The starting design was an antibody Fv that sat against the helices and loops of the carrier domain of xilA, a highly reducing polyketide synthase from Penicillium rubens. However plausible, all structures and binding effects here were computed, not measured.

Target: ETVTFVTDAIRTTVAGMLFIDPSVVKENHTVVDHGIDSLLAAEFRTWLNSSFGKNISMLKLMDARSSIGSIAQVIVEEA

Starting design: VH: QVQLVQSGSEVKKPGASVKVSCKASGYTFNYYAISWVRQAPGQGLEWMGWIAPRNGNKKYGNNLQGRVTVTTDTSTATAYMEVRSLTSDDTAVYYCARIRLFFFESHAAVWGQGTLVTVSS VL: DVVMTQSPLSLPVTLGQPASISCRSSQSLLDIHGNNSLNWFQQRPGQSPRRLIYKASNRDSGVPDRFSGSGSGTTFTLKISRVEAEDVGIYYCMQFLDLTITFGQGTKVEIK

Backbone model:
Amino acid sequence: ETVTFVTDAIRTTVAGMLFIDPSVVKENHTVVDHGIDSLLAAEFRTWLNSSFGKNISMLKLMDARSSIGSIAQVIVEEA
Amino acid sequence: QVQLVQSGSEVKKPGASVKVSCKASGYTFNYYAISWVRQAPGQGLEWMGWIAPRNGNKKYGNNLQGRVTVTTDTSTATAYMEVRSLTSDDTAVYYCARIRLFFFESHAAVWGQGTLVTVSS
Amino acid sequence: DVVMTQSPLSLPVTLGQPASISCRSSQSLLDIHGNNSLNWFQQRPGQSPRRLIYKASNRDSGVPDRFSGSGSGTTFTLKISRVEAEDVGIYYCMQFLDLTITFGQGTKVEIK
């Protein structure tokens, strides 16, 4: 799976969680920047594990440096 | 125990407005959207719009010509739907329903009991 | 707009026999994750709609296993393996792919 494919999957999922258009979800921004709180982040983590088999910690997901694109790179690199 | 309870039936004259309420209980209101769907007598289901209480985002169906407004009050966990400039074609049962998307659709779908709005001269 | 077309619109059935309802969309309902954003609802006389199937083939909680959904892309089927008297009503398919919702016209199932 490419970084582009994983990034787009994350963008679509975040958009669905927030009821926003995927086009406004920016890969160089964090999920928190888009409005994901800790409860939604826990659901997002579950989706990442179910979809890609990766356990990304809550600390990593909530980190101000963990952009959607960087999360996608971690998922692809650990494949 | 998840419930959506709607306001009672209404009789309106053409040209009036109607506002239907949908009170949610048994779940965290801000994590789901509320969709509004109507059904004219003997007809199928017609989507009117949804609103996400978390951020106020909303989307409307194309068939209502801008006459519909959806809102929420998060302090009372209540969604509202208003139709302006009523005609007899707006006579229908109006439903609210709780929705989520994609992976999260496994959560139980919940519908209100419906609100009959009758528009007659 | 995504158009949802059901057939048949009227389906008289014999108790204990199978029933099959078709739904066709004007565009693919596959999302980027490979899931079909297609739902099936049942509306019994005088009641609110009830979801039976989500993501084309997943049975909702409390739905009897005689109901099954199948299909992908643009063509979907709801099957009832053995129709019971309580299955009388109108069945709708619904899509929710791109933040908009469209229902099929409905299929009225009745006992002949």
């Amino acid at each position: 799976e490419t970084v582009t494919f994983v990034t787009d999957a994350i963008r679509t999922t975040v958009a669905g969680m927030l009821f926003i258009d995927p086009s406004v979800v920016k890969e160089n921004h964090t999920v928190v920047d888009h409005g994901i709180d800790s409860l939604l982040a826990a659901e997002f983590r579950t989706w990442l594990n179910s979809s890609f088999g990766k356990n990304i910690s809550m600390l990593k997901l909530m980190d101000a440096r963990s952009s959607i694109g960087s999360i996608a790179q971690v998922i692809v690199e650990e494949a | 125990q998840v419930q959506l309870v709607q306001s009672g039936s209404e009789v309106k004259k053409p040209g009036a407005s109607v506002k239907v309420s949908c009170k949610a209980s048994g779940y965290t209101f801000n994590y789901y959207a509320i969709s509004w769907v109507r059904q004219a007598p003997g007809q199928g289901l017609e989507w009117m719009g949804w609103i996400a209480p978390r951020n106020g985002n909303k989307k409307y169906g194309n068939n209502l010509q801008g006459r519909v407004t959806v809102t929420t009050d998060t302090s009372t966990a209540t969604a509202y739907m208003e139709v302006r400039s009523l005609t007899s074609d707006d006579t229908a049962v109006y439903y609210c329903a709780r929705i989520r998307l994609f992976f999260f659709e496994s959560h139980a779908a919940v519908w209100g009991q419906g609100t009959l709005v009758t528009v007659s001269s | 707009d995504v158009v949802m077309t059901q057939s048949p619109l009227s389906l008289p059935v014999t108790l204990g026999q199978p029933a099959s309802i078709s739904c066709r969309s004007s565009q693919s309902l596959l999302d980027i994750h490979g899931n079909n954003s297609l739902n099936w609802f049942q509306q019994r006389p005088g009641q609110s709609p009830r979801r039976l199937i989500y993501k084309a083939s997943n049975r909702d909680s409390g739905v009897p296993d005689r109901f099954s959904g199948s299909g992908s892309g643009t063509t979907f089927t709801l099957k009832i393996s053995r129709v019971e008297a309580e299955d009388v009503g109108i069945y709708y398919c619904m899509q929710f792919l791109d933040l908009t919702i469209t229902f099929g016209q409905g299929t009225k199932v009745e006992i002949k």

Numbering is sequential along each chain; H: and L: mark the binder's heavy and light chains, and target residues have no prefix. The heavy-chain loops surrounded Phe19, while H:Arg54 and H:Arg100 formed salt bridges with Asp37 and Glu43. CDR-H3 phenylalanines and CDR-L1 covered the helical surface around Thr12 and Trp47.

## Variant 1

Carrying valine in place of H:Leu101 and asparagine in place of L:His33, the binder improved in predicted binding and became the template for subsequent substitutions. Valine still lay against Gly16 and Phe19, and L:Leu99 now reached Phe19. Asparagine kept Trp47 but lost Ala9 and the Thr13 hydrogen bond, so the contacts did not readily explain the gain.

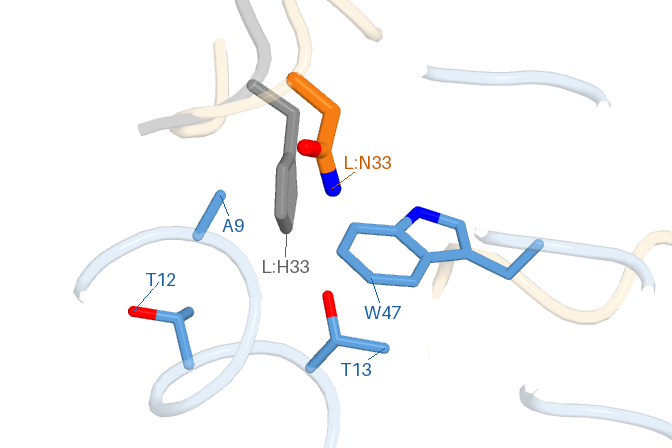
Asparagine (orange) in place of L:His33 (gray), with target residues Ala9, Thr13 and Trp47 (blue). Each close-up shows one of several predicted models, with close polar atoms joined by dashes; the text counts only contacts that most of the models share.

## Variant 2

With threonine in place of H:Ala33 and asparagine in place of H:Phe103, one would expect far weaker binding than the template's. Alanine had touched Phe19, and phenylalanine Trp47. The variant could not be placed reliably, so crowding of Phe19 remained only a guess.

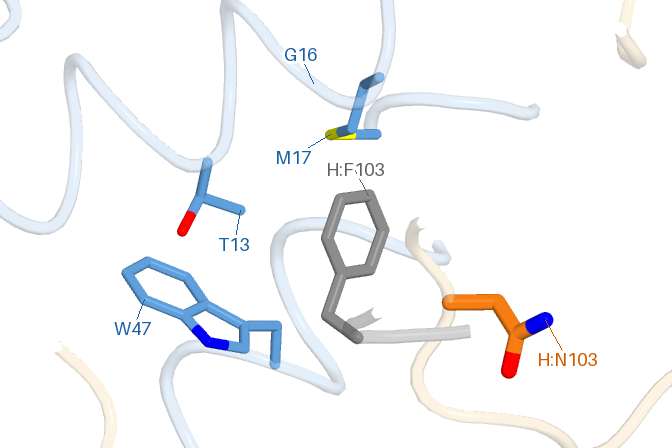
Asparagine in place of H:Phe103, overlaid on the template's pose near Met17 and Trp47.

## Variant 3

Leucine in place of H:Arg54 and isoleucine in place of H:Arg100 amounted to poorer predicted binding. The salt bridges to Asp37 and Glu43 disappeared, as did a hydrogen bond to the Gly35 backbone. Leucine only grazed the target and isoleucine found no lasting partner, presumably because hydrocarbons complement carboxylates poorly.

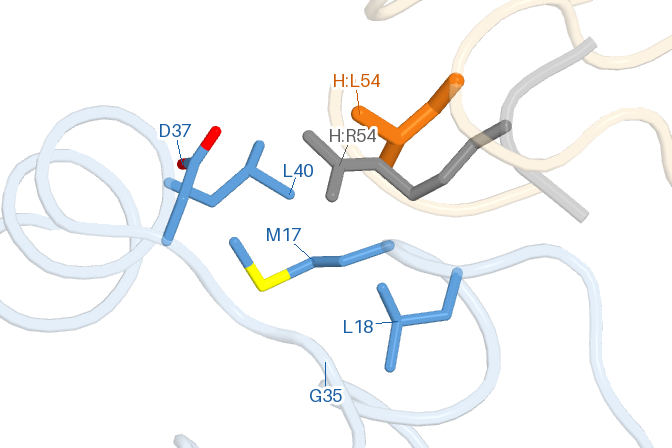
Leucine in place of H:Arg54, near Gly35 and Asp37.

## Variant 4

Given valine in place of H:Trp50 and histidines in place of H:Val101 and H:Phe104, the target was expected to be held far more weakly. H:Val50 still met Phe19, but H:His101 let go of Gly16 and Phe19, H:His104 merely brushed Glu43, and the H:Arg100 salt bridge opened. Polar imidazoles may have been poor substitutes for nonpolar packing.

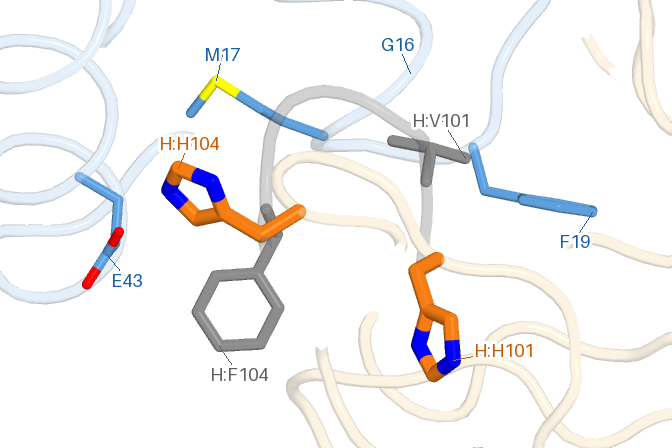
Histidines in place of H:Val101 and H:Phe104, near Gly16, Phe19 and Glu43.

## Variant 5

Carrying leucine in place of H:Thr28 and tyrosine in place of L:Leu99, the binder improved in computed binding and became the template. Tyrosine traded the Phe19 contact for packing against Gly16 and Ile20 and hydrogen bonds to the Ala15, Gly16 and Ile20 backbone, which leucine's side chain cannot make. H:Leu28 skimmed Leu39, where threonine had been disengaged, and may also have contributed.

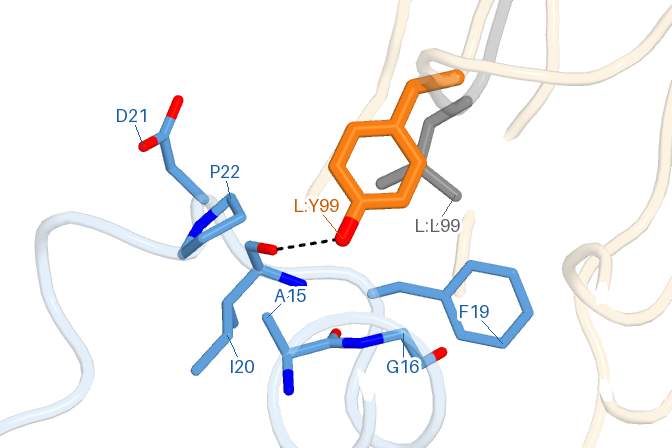
Tyrosine in place of L:Leu99, near Ala15, Gly16 and Ile20.

## Variant 6

One would expect the variant with tryptophan in place of H:Arg100 and leucine in place of L:Tyr99 to bind more weakly than the template. Tryptophan offered nothing for the lost Glu43 salt bridge, and leucine surrendered the backbone hydrogen bonds, only brushing Ile20. Either polar loss could have been responsible.

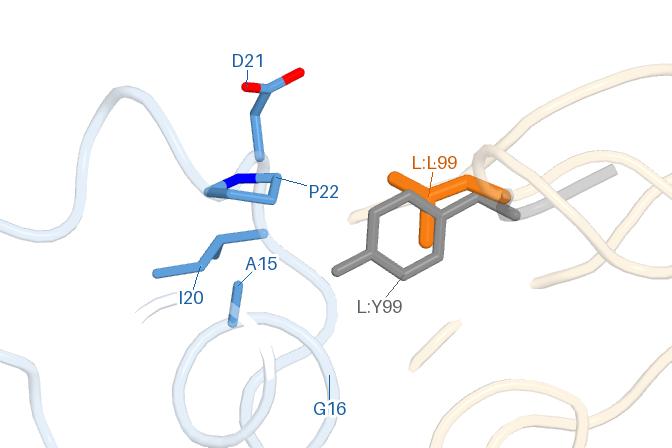
Leucine in place of L:Tyr99, near Ala15, Gly16 and Ile20.

## Variant 7

On balance, glutamine in place of H:Phe103 and aspartate in place of H:Ser106 left predicted binding about the same, and the template was kept. Glutamine gave up the ring's contact with Trp47, while position 106 stayed disengaged. That aromatic pairing therefore seemed dispensable here.

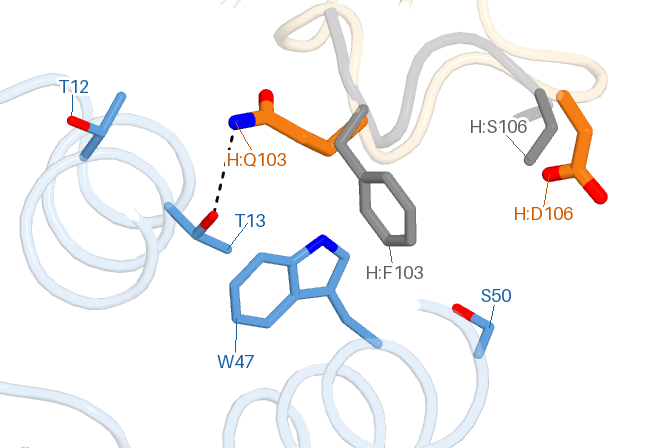
Glutamine in place of H:Phe103 and aspartate in place of H:Ser106, with Trp47 and Ser50.

## Variant 8

With leucines in place of H:Ala52 and H:Phe102, the target was predicted to be held far more weakly. H:Leu52 added Leu18 to its Phe19 contact and position 102 shifted from Thr12 to Gly16, but H:Arg100 lost Glu43. Extra bulk beside Phe19, or removal of the ring, may have unsettled CDR-H3.

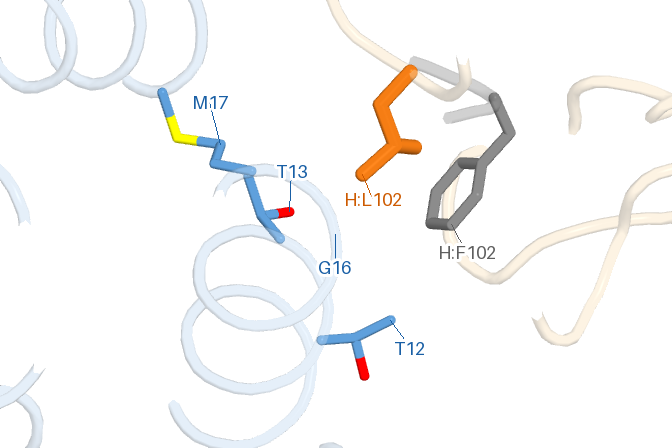
Leucine in place of H:Phe102, near Thr12 and Gly16.

## Variant 9

Carrying lysine in place of H:His107, serine in place of L:Ile32 and leucine in place of L:Tyr99, the binder was severely impaired in modelled binding. Lysine lost a faint Glu43 contact. Serine hydrogen-bonded to Thr12 but abandoned isoleucine's packing along Asp8, Ala9 and Thr12. Leucine rested on Phe19 and Ile20 without tyrosine's hydrogen bonds. The losses probably compounded.

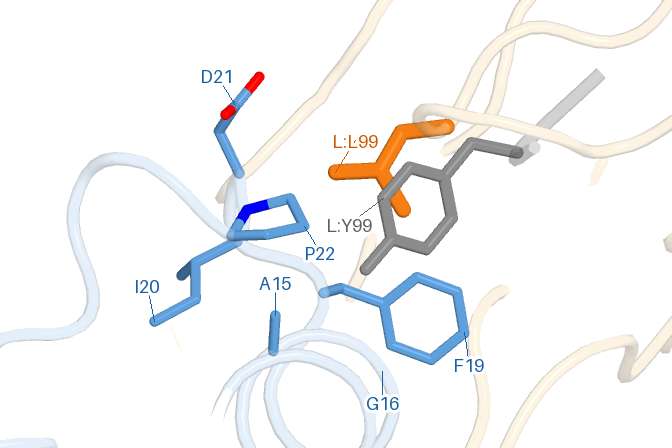
Leucine in place of L:Tyr99, near Gly16, Phe19 and Ile20.

## Variant 10

With threonine in place of H:Arg54 and phenylalanine in place of H:Arg100, one would expect weaker binding than the template's. Neither engaged the target, leaving Asp37 and Glu43 without their arginines, and H:Val101 slipped off Gly16 and Phe19. As in variant 3, charge pairing appeared to matter.

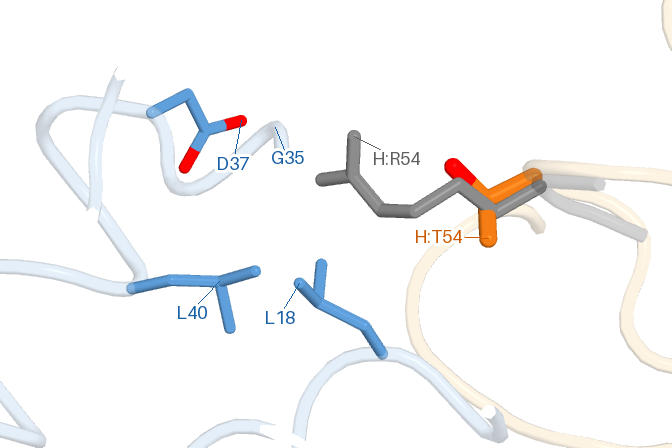
Threonine in place of H:Arg54, near Gly35 and Asp37.

## Variant 11

The upshot of phenylalanine in place of H:Tyr32 and methionine in place of H:Phe104 was poorer predicted binding. Position 32 lost a glancing Phe19 contact, and methionine kept Glu43 but not Thr13 or Met17. A flexible chain may have covered these helices less well than a broad ring.

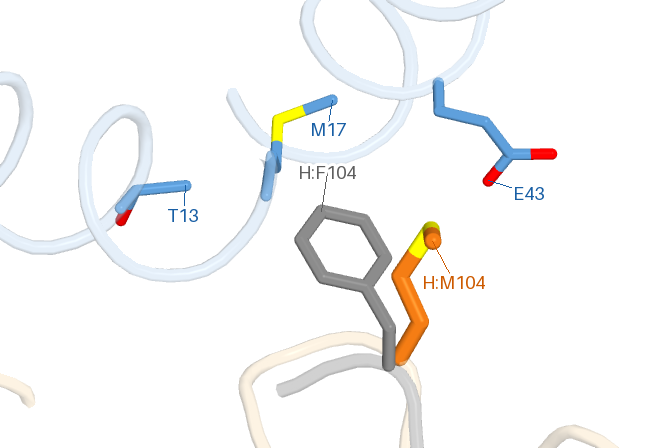
Methionine in place of H:Phe104, near Thr13, Met17 and Glu43.

## Variant 12

Given tryptophan in place of H:Ala33 and threonine in place of H:Val101, the computed hold on the target was far weaker. Both original residues had touched Phe19, and no trustworthy pose emerged. As in variant 2, H:Ala33 had been enlarged, suggesting limited room, although it was never changed alone.

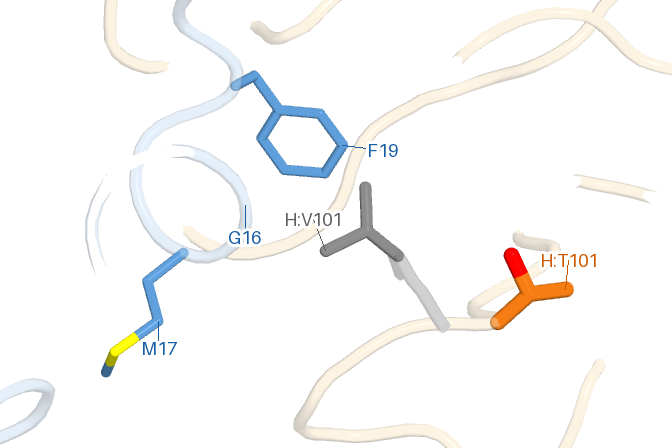
Threonine in place of H:Val101, overlaid on the template's pose near Gly16 and Phe19.

## Variant 13

Carrying phenylalanine in place of H:Val101, proline in place of H:Glu105 and lysine in place of L:Ser37, the binder improved in predicted binding and became the template. Phenylalanine kept Phe19 but not Gly16; lysine, like serine, stayed off the target. Proline settled against Glu43, which the disengaged glutamate may have repelled. CDR-H3 also repacked, with H:Phe102 and H:Phe104 taking over Trp47 from H:Phe103. No single substitution could be credited.

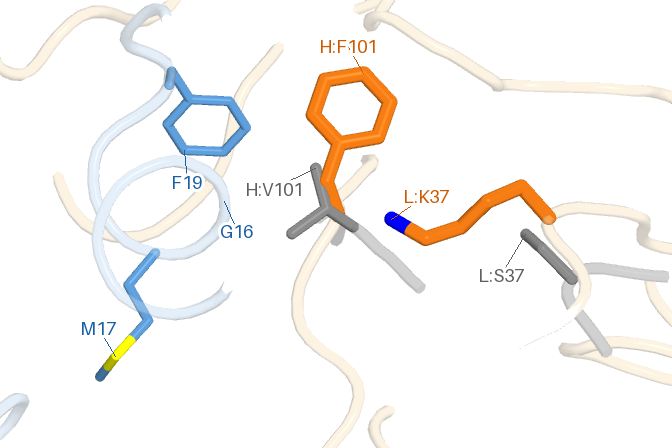
Phenylalanine in place of H:Val101 and lysine in place of L:Ser37, with Gly16 and Phe19.

## Variant 14

One would expect the variant with leucine in place of H:Tyr31 and glutamate in place of H:Tyr32 to bind far more weakly than the template. Leucine retained Leu39 but lost Leu40 and Asp37, hydrogen bond included. Glutamate, like tyrosine, only grazed Phe19, but its charge perhaps suited this acidic site badly. The H:Arg100 salt bridge also broke.

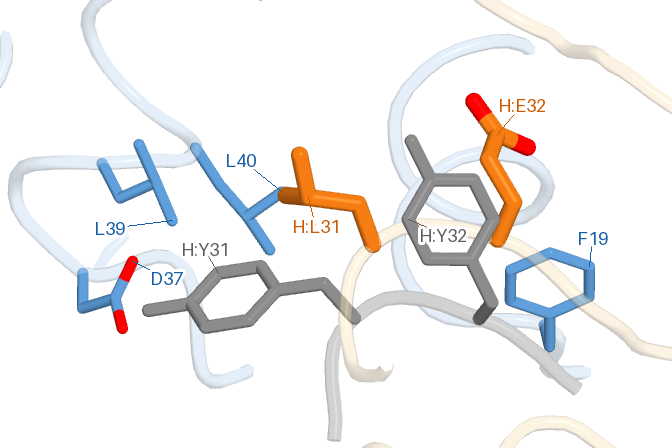
Leucine in place of H:Tyr31 and glutamate in place of H:Tyr32, with Phe19, Asp37 and Leu39.

## Variant 15

Isoleucine in place of H:Phe101 and leucine in place of L:Ile32 added up to far poorer predicted binding. Position 101 left Phe19, leucine only skimmed Phe5 and Thr12 and lost Asp8, and H:Phe102 and H:Phe104 came off Trp47. Both replacements were hydrophobic, so shape probably mattered.

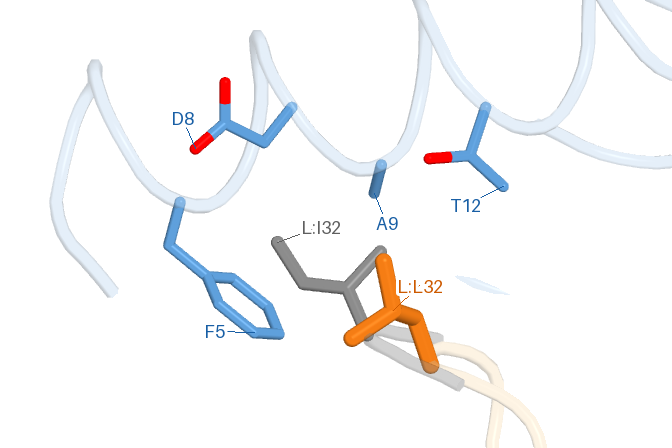
Leucine in place of L:Ile32, near Phe5, Asp8 and Thr12.

## The final design and the target's preferences

Variant 13 was the best overall, with a confidently modelled interface and far better predicted binding than the start. It carried H:Leu28, H:Phe101, H:Pro105, L:Asn33, L:Lys37 and L:Tyr99.

Final design: VH: QVQLVQSGSEVKKPGASVKVSCKASGYLFNYYAISWVRQAPGQGLEWMGWIAPRNGNKKYGNNLQGRVTVTTDTSTATAYMEVRSLTSDDTAVYYCARIRFFFFPSHAAVWGQGTLVTVSS VL: DVVMTQSPLSLPVTLGQPASISCRSSQSLLDINGNNKLNWFQQRPGQSPRRLIYKASNRDSGVPDRFSGSGSGTTFTLKISRVEAEDVGIYYCMQFLDYTITFGQGTKVEIK

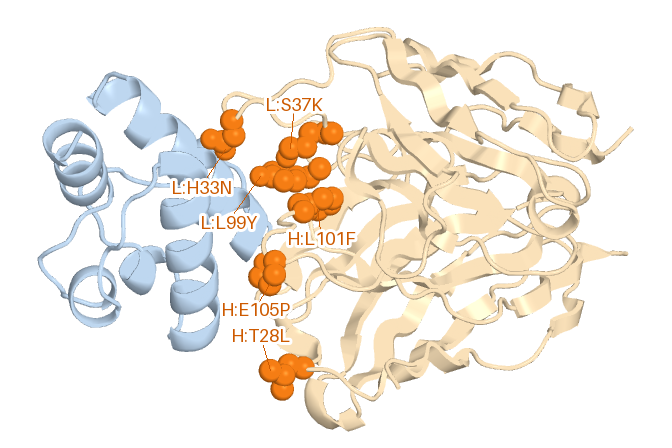
The final complex, with the target pale blue, the binder pale orange and side chains differing from the start as orange spheres.

The predictions favored a snug nonpolar enclosure for Phe19, built from small H:Ala33 and H:Ala52 and aromatic H:Trp50 and H:Phe101. Around it they favored arginines at H:54 and H:100 for Asp37 and Glu43, and tyrosines at H:31 and L:99 to pack and hydrogen-bond at Asp37 and the Gly16 backbone. The helices were best covered by H:Phe102 and H:Phe104 at Trp47, uncharged H:Pro105 at Glu43, branched L:Ile32 at Thr12 and polar L:Asn33 at Thr13.

Because substitutions always came together, individual roles remained inferences. With that caveat, the predictions argued against enlarging the alanines beside Phe19, putting polar residues at H:101 or an acid at H:32, reshaping L:Ile32, and removing the arginines or the contacting rings, of which only H:Phe103 appeared expendable.